# Substitutions in a nanobody against a shark interleukin-8-like protein

The target is an interleukin-8-like protein from Galeoidea: MNSKVTLIILILFALYMDSTQAGRTGMNLRCNCIKTRSKPIHPKLIQDIKILKSRPHCPNVEIIVSVKGNEVCLNPKALWVKMIVNSFFKKQMNFSEEKADV

The starting binder is a nanobody (VHH): EVQLVESGGGLVQPGRSLTLSCAASGFVSEGDMMGWYRQAPGKQRELVAALWYEYTHYADSVKGRFTISRDNAKNSIYLQMNSLRPEDTALYYCALAKDPFYFSKADNFIYWGQGTQVTVSS

Folding the sequences together gives this model.
């Protein structure tokens, strides 16, 4: 059997396998959040919030908050989470506008 | 057990303002989610505004025109409705969920008021 032909076939098969695997599901494969907390968190306990937008390795928007030094994943579709996130964005925008007005 | 009583509905002309009130009886905390839904004849009930701690949420159709607020001393929430339009005509319901998770789900874990009618017409 020709070694070059064998190698080409293996390369094409590997590329095919990568292509089919990448298209199966993007949820949780390379996302930071495996599970999200459903129980609401008192907003004053939230020390920091990270918002990770959809990206090639994770199609999900991820909301990660710091509570008592631990990171907790929140469901971005929950109304109470949206309300926390929306308030955080308004606070950030108001800070930028204040600096611009000086 | 919580009971909710709405008031302040009525007939108003387009462009005018109206304030709805909702008084709660029983124990209510800032951790409870409260808000306003509305239902026009033949339509599904829709969320208008919600309040949870210091955070608010508004439907896109009312942003910039409606304001939700709370008076903890009176155990009440309010909906200030400015620049009213005929399409705001609906029965407005006060709602409370002890667990905010359930608020937008309109299920058995929501306490409802009886509703107050708002009619915007020439």
């Amino acid at each position: 059997m020709n070694s070059k032909v064998t190698l080409i076939i293996l390369i094409l098969f590997a590329l095919y396998m990568d292509s089919t695997q990448a298209g199966r599901t993007g949820m949780n494969l390379r996302c930071n959040c495996i599970k999200t907390r459903s129980k609401p968190i008192h907003p004053k306990l939230i020390q920091d919030i990270k918002i990770l937008k959809s990206r090639p390795h994770c199609p999900n928007v991820e909301i990660i908050v710091s509570v008592k030094g631990n990171e907790v994943c929140l469901n971005p579709k929950a109304l109470w989470v949206k309300m926390i996130v929306n308030s955080f964005f308004k606070k950030q925008m108001n800070f930028s506008e204040e600096k611009a007005d000086v | 057990e919580v009971q909710l009583v709405e008031s302040g509905g009525g007939l108003v002309q387009p462009g005018r303002s109206l304030t709805l009130s909702c008084a709660a009886s029983g124990f209510v905390s800032e951790g409870d989610m409260m808000g306003w839904y509305r239902q026009a004849p033949g339509k599904q009930r829709e969320l208008v505004a919600a309040l949870w701690y210091e955070y608010t949420h508004y439907a896109d159709s009312v942003k910039g025109r409606f304001t939700i607020s709370r008076d903890n001393a009176k155990n009440s929430i309010y909906l200030q409705m400015n620049s009213l339009r005929p399409e705001d005509t609906a029965l407005y319901y006060c709602a409370l969920a002890k667990d905010p998770f359930y608020f937008s789900k309109a299920d058995n874990f929501i306490y409802w008021g009886q509703g107050t009618q708002v009619t915007v017409s020439s």

The site on the target combines loop residues S38, K39, P40, I41, H42 and K77 with helical residues P43, L79, W80, M83, I84, N86 and S87. Numbering runs sequentially along each chain and follows no antibody scheme.

Every structure and every effect on binding here comes from computation, not experiment. Each mutant is built from the best design so far, the incumbent, and compared with it.

## W52L, Y53K and Y55L

Are W52L, Y53K and Y55L, together in CDR2, likely to harm binding? Yes, they are predicted to be harmful.

They replace aromatic rings with leucines and a lysine. Neither this mutant nor the starting design can be placed reliably on the target, so contacts cannot explain the result. The start remains the incumbent.

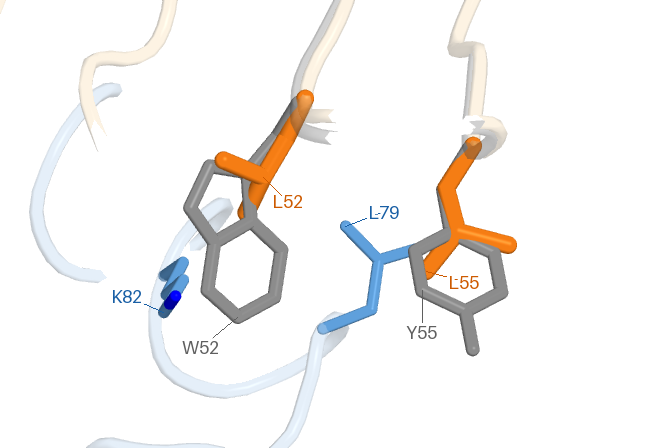
W52L and Y55L near target L79 and K82, with the old binder laid onto the new pose, old side chains gray, new ones orange and target residues blue. Dashes in these pictures mark polar contacts in a single prediction; the discussion ignores those that don't recur across predictions.

## S104D

Will S104D in CDR3 let the binder engage the target more strongly? Yes, far more strongly, by prediction.

The binder now adopts a credible pose, in which D104 rests against target L79 and hydrogen-bonds to its backbone. A carboxylate is a good acceptor for a backbone NH, which may help anchor the loop. S104D is carried forward.

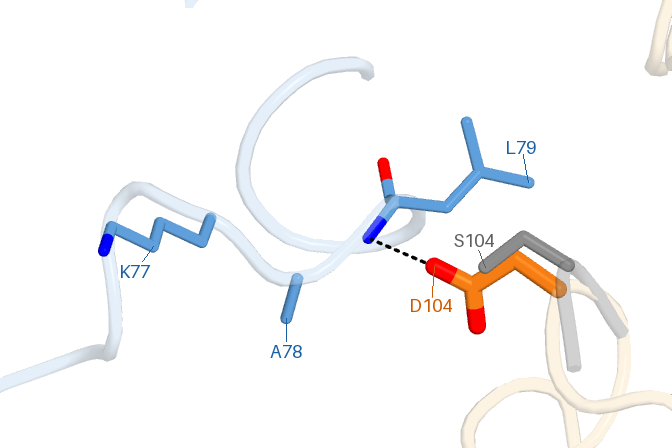
S104D beside target K77, A78 and L79.

## F101E and N108D

With F101E and N108D in CDR3, would the binder hold the target more firmly? Yes, a firmer hold is predicted.

Binder F101 lies against target S38 and P40. E101 keeps the S38 contact and trades P40 for a salt bridge with K39. Binder position 108 makes no lasting contact either way. The charge pair is a plausible cause, though neither substitution is tested alone. Both join the incumbent.

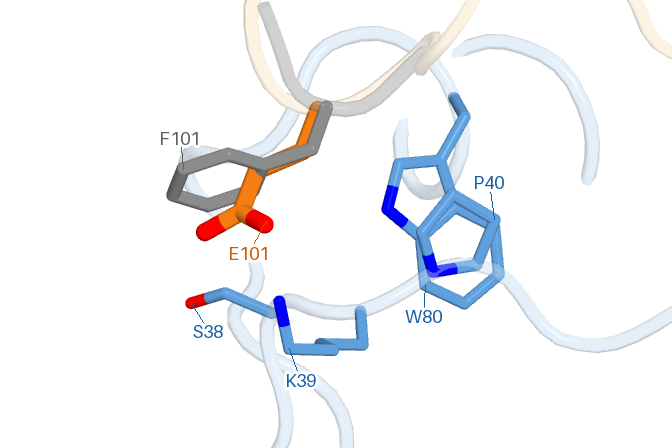
F101E with target S38, K39, P40 and W80.

## F103N

What does F103N in CDR3 do to affinity? Predicted affinity decreases.

Binder F103 only grazes target L79, and N103 brushes A78 and L79. However, neighbouring D104 stops resting against L79, so the phenyl ring may help shape the loop. F103 stays.

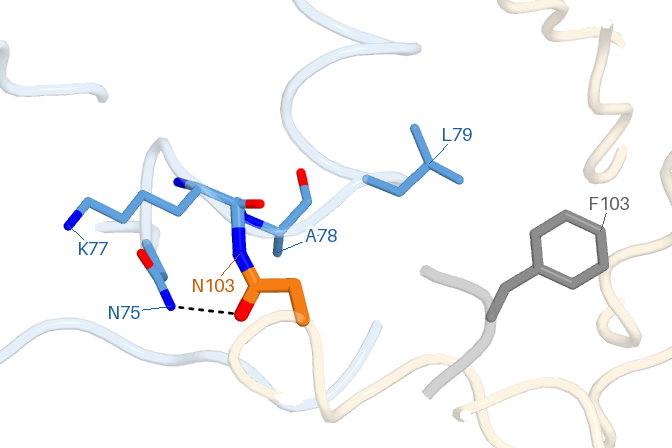
F103N near target N75, K77, A78 and L79, with the old binder laid onto the new pose.

## W52M, Y55F and H57F

Are W52M, Y55F and H57F in CDR2 worth making? Probably not; binding is predicted to fall sharply.

Binder W52 meets target P43, W80 and I84, and methionine swaps P43 for P40. Position 55 still meets target P43, M83, I84 and S87, and position 57 still meets L79 and M83. Losing the broad indole or the polar ring atoms could matter, but their effects cannot be separated. The incumbent stands.

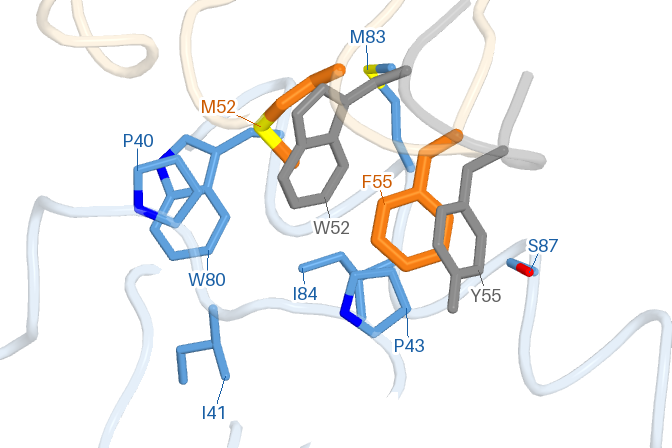
Y55F and W52M among target P40, P43, W80, M83, I84 and S87.

## Y53F

Is Y53F likely to harm binding? No, it is predicted to be neutral.

Removing the hydroxyl costs a hydrogen bond to target H42, while the ring still lies against H42 and P43. That bond apparently adds little, perhaps because water serves equally well as a partner. The incumbent is unchanged.

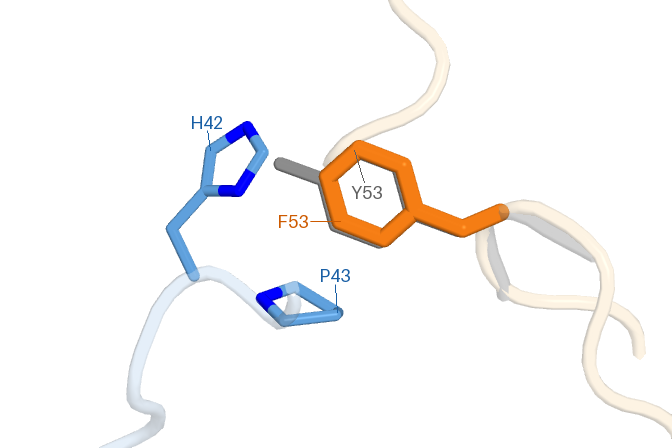
Y53F beside target H42 and P43.

## D99W

Will D99W in CDR3 make the binder engage more strongly? No, about as strongly, as modelled.

Binder D99 skims target K39 and P40. Tryptophan finds no stable contact, and binder E101 loses its packing with target S38. A large hydrophobic side chain seems to offer little without a surface to cover. D99 stays.

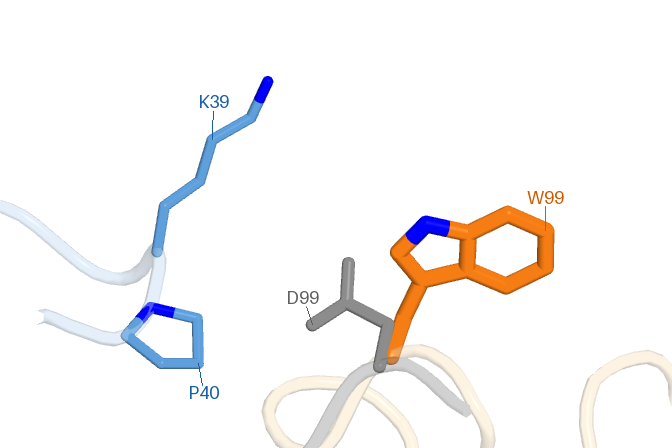
D99W near target K39 and P40.

## Y55W

With Y55W, would the binder hold on more firmly? No, much less firmly, according to the prediction.

Tryptophan keeps tyrosine's contacts with target P43, M83 and S87 but loses I84. Binder D104 regains a hydrogen bond to the backbone of target L79, which does not compensate. The bulkier ring may fit poorly against the helix, though the contacts alone do not explain so large a drop. The mutant is set aside.

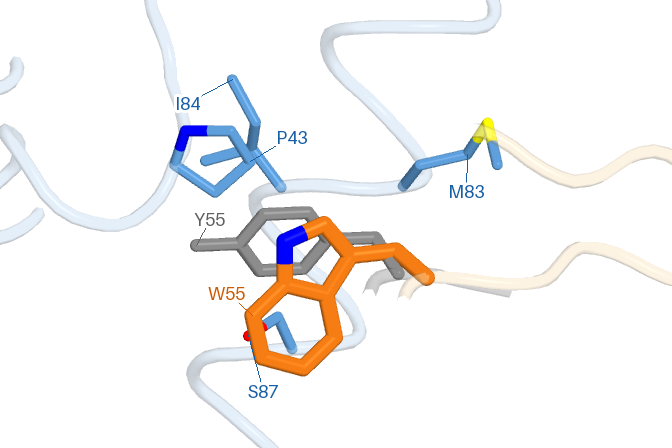
Y55W with target P43, M83, I84 and S87.

## W52I

How does W52I affect affinity? Computed affinity decreases.

Isoleucine gives up tryptophan's contacts with target P43, W80 and I84 and meets P40 and M83 instead. Binder P100 and E101 now reach target W80, the latter with a hydrogen bond, yet the mutant still trails. A short, branched side chain probably cannot span this hydrophobic patch as an indole does. W52 stays.

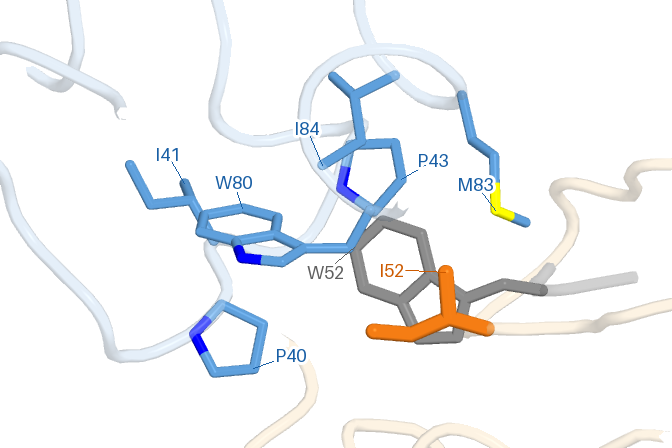
W52I among target P40, P43, W80, M83 and I84.

## A50I

Is A50I in CDR2 worth making? Probably not; a large loss of binding is predicted.

Binder A50 only brushes target L79 and M83, whereas isoleucine presses against both. Meanwhile binder E101 loses its packing with target S38, and D104 with L79. The added bulk may prop the surfaces apart, so closer contact locally need not improve the whole interface. A50 stays.

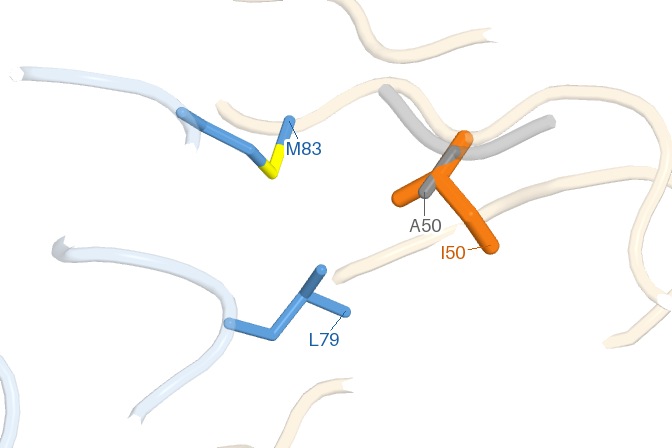
A50I facing target L79 and M83.

## Y55V

Is Y55V likely to be harmful? No, its predicted effect is neutral.

Valine keeps target P43, M83 and S87 and loses I84, while binder P100 gains contact with target W80 and E101 hydrogen-bonds to it. Since Y55W also loses I84, size seems a better explanation for that mutant's decline than the missing contact. The incumbent remains.

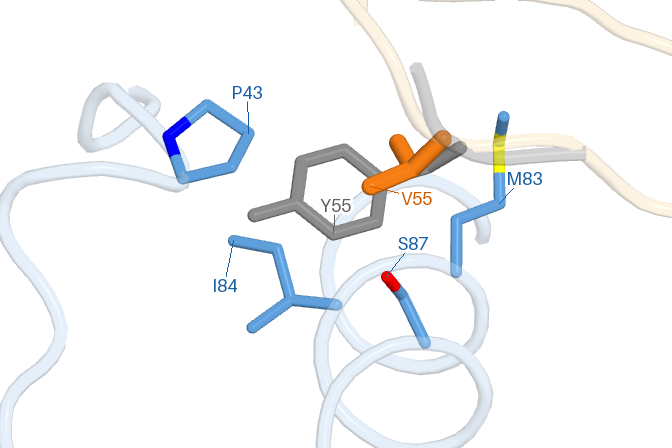
Y55V with target P43, M83, I84 and S87.

## Y53F, Y55F and P100A

Will Y53F, Y55F and P100A together strengthen engagement? Yes, stronger binding is predicted.

Both CDR2 rings keep their packing partners, although position 53 loses its hydrogen bond to target H42. In CDR3, P100 rests on target P40, whereas A100 only skims P40 and W80. Y53F alone is neutral, so the gain may come from a more hydrophobic position 55, a more flexible CDR3, or the combination. All three are carried forward.

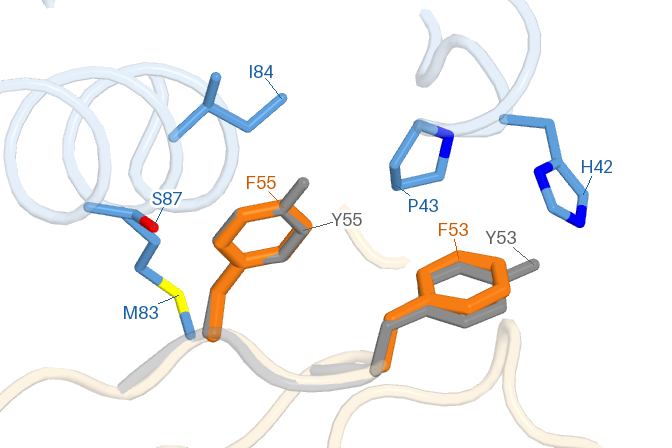
Y55F and Y53F with target H42, P43, M83, I84 and S87.

## A50N and W52I

With A50N and W52I, would the hold be firmer? No, it is predicted to be far weaker.

In the incumbent, W52 spreads across target P40, P43, W80, M83 and I84, and A50 grazes L79 and M83. The mutant has no dependable placement at all. W52I is already unfavourable in an earlier background, and a larger, polar residue at 50 may add to the cost. Neither is kept.

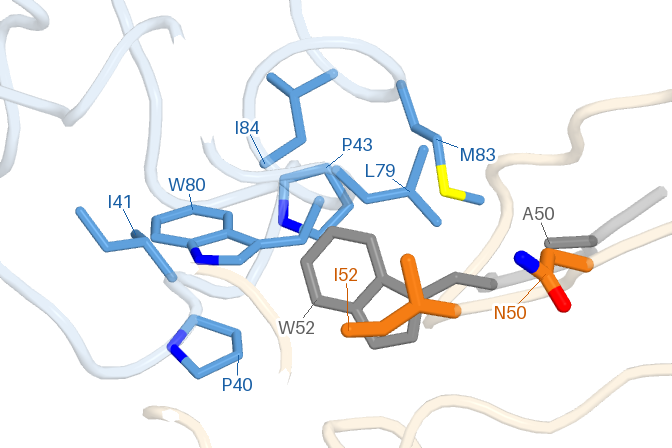
W52I and A50N with target P40, P43, L79, W80, M83 and I84.

## K98R

What does K98R in CDR3 do to affinity? No discernible effect is predicted.

Neither lysine nor arginine makes a lasting contact with the target, and the positive charge is preserved, which fits the result. K98 stays.

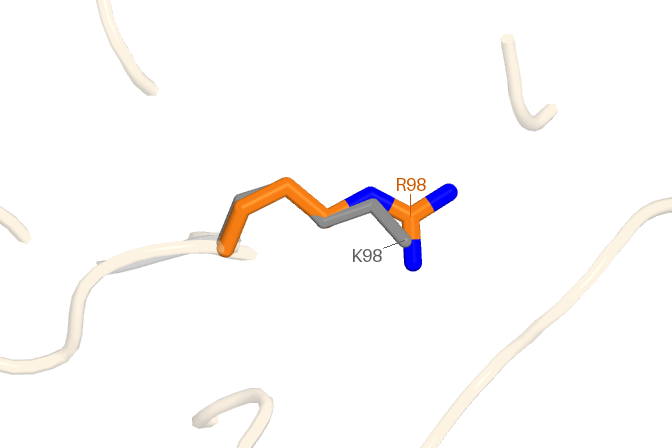
K98R, with no target residue close enough to be drawn.

## A50L, F53H and T56K

Are A50L, F53H and T56K in CDR2 worth making? Probably not; predicted binding falls steeply.

Leucine leans on target L79, where alanine only brushes L79 and M83. Binder H53 keeps target H42 and P43, K56 retains threonine's faint contact with M83 but not N86, and E101 loses P40. Crowding at position 50 would echo A50I, although the other substitutions may contribute. The incumbent stands.

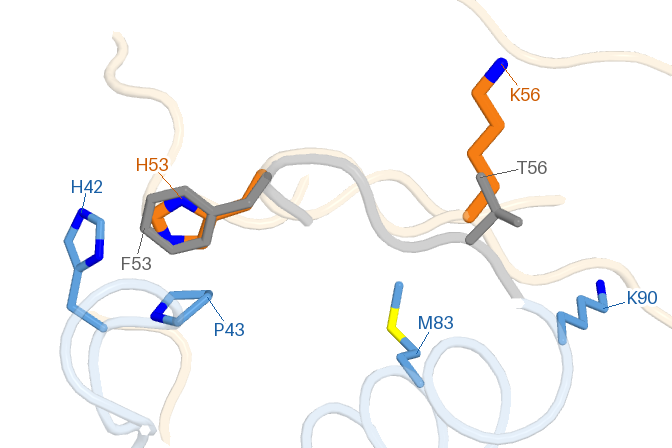
F53H and T56K near target H42, P43, M83 and K90.

## L51I, F55S and D104E

Are L51I, F55S and D104E likely to harm binding? Yes, the prediction is that they do.

Binder position 51 still grazes target M83, and 104 still rests against L79. Serine at 55 stays against target M83 and hydrogen-bonds to its backbone and to S87, but loses the ring's packing with P43, I84 and S87. Binder A100 settles against target P40. The new bonds may not repay the lost hydrophobic cover, though F55S is not isolated. None is kept.

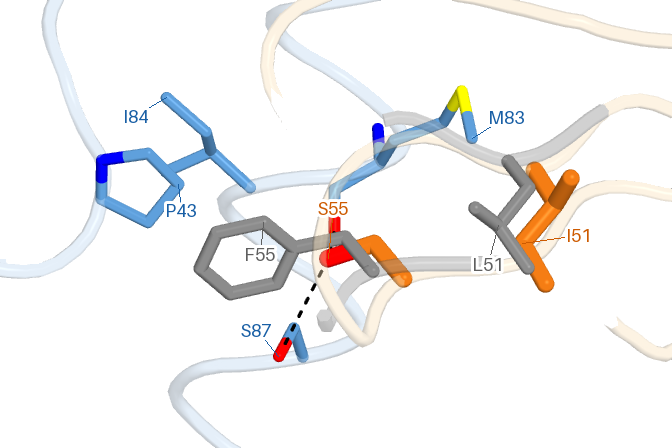
F55S and L51I with target P43, M83, I84 and S87.

## W52D, F55G and T56L

Will W52D, F55G and T56L let the binder engage more strongly? No, far less strongly, as computed.

The binder shifts to a different pose, with D52 forming a salt bridge to target K90. The hydrophobic contacts of W52 and F55 vanish, as do the faint ones of T56, and neither G55 nor L56 finds a steady partner. An ion pair seems a poor replacement for that aromatic surface. The incumbent stays.

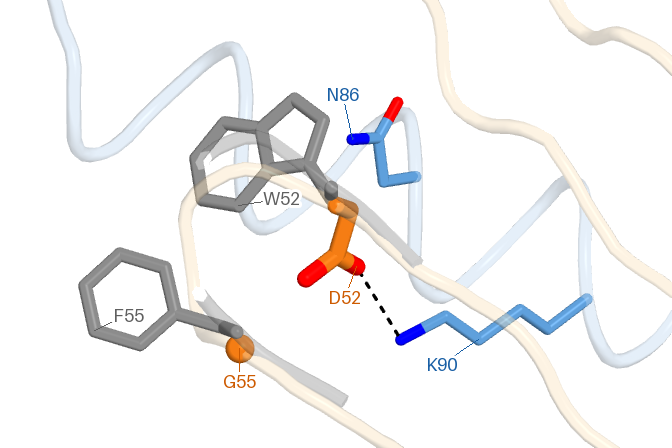
W52D and F55G near target N86 and K90, with the old binder laid onto the new pose.

## The resulting design and what the target wants

The best design overall carries Y53F, Y55F, P100A, F101E, S104D and N108D. It is predicted to bind far better than the start, with a confidently modelled interface.

Its sequence is: EVQLVESGGGLVQPGRSLTLSCAASGFVSEGDMMGWYRQAPGKQRELVAALWFEFTHYADSVKGRFTISRDNAKNSIYLQMNSLRPEDTALYYCALAKDAEYFDKADDFIYWGQGTQVTVSS

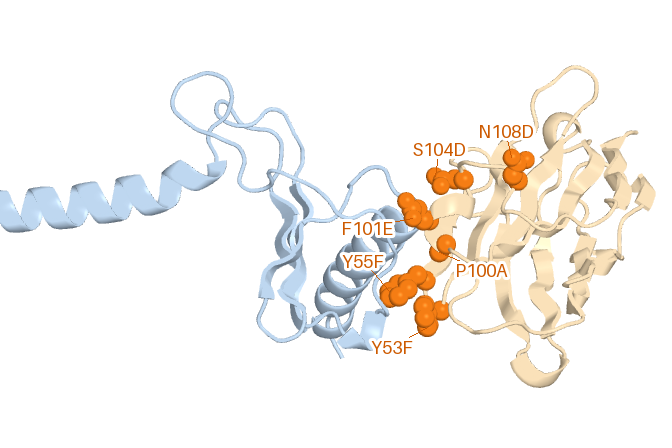
The whole final complex, with the target pale blue, the binder pale orange and side chains that differ from the start as orange spheres.

The predictions favor a largely aromatic CDR2 covering the target's hydrophobic patch around P43, W80, M83 and I84. Tryptophan at binder position 52 is central. F53 lies against target H42 and P43 and needs no hydroxyl. Position 55 suits phenylalanine or tyrosine and tolerates valine, but not tryptophan. Binder H57, M33 and framework L47 all meet target L79, though none is varied alone.

In CDR3, the predictions favor aspartate at 104, beside target L79, with phenylalanine retained at 103. Glutamate at 101, finally lying against target S38 and P40, and alanine at 100 are supported only as parts of combinations.

They also favor keeping position 50 small, and disfavor shrinking W52 or stripping CDR2 of its rings. The substitutions tried at 98 and 99, which hardly reach the target, bring no predicted benefit.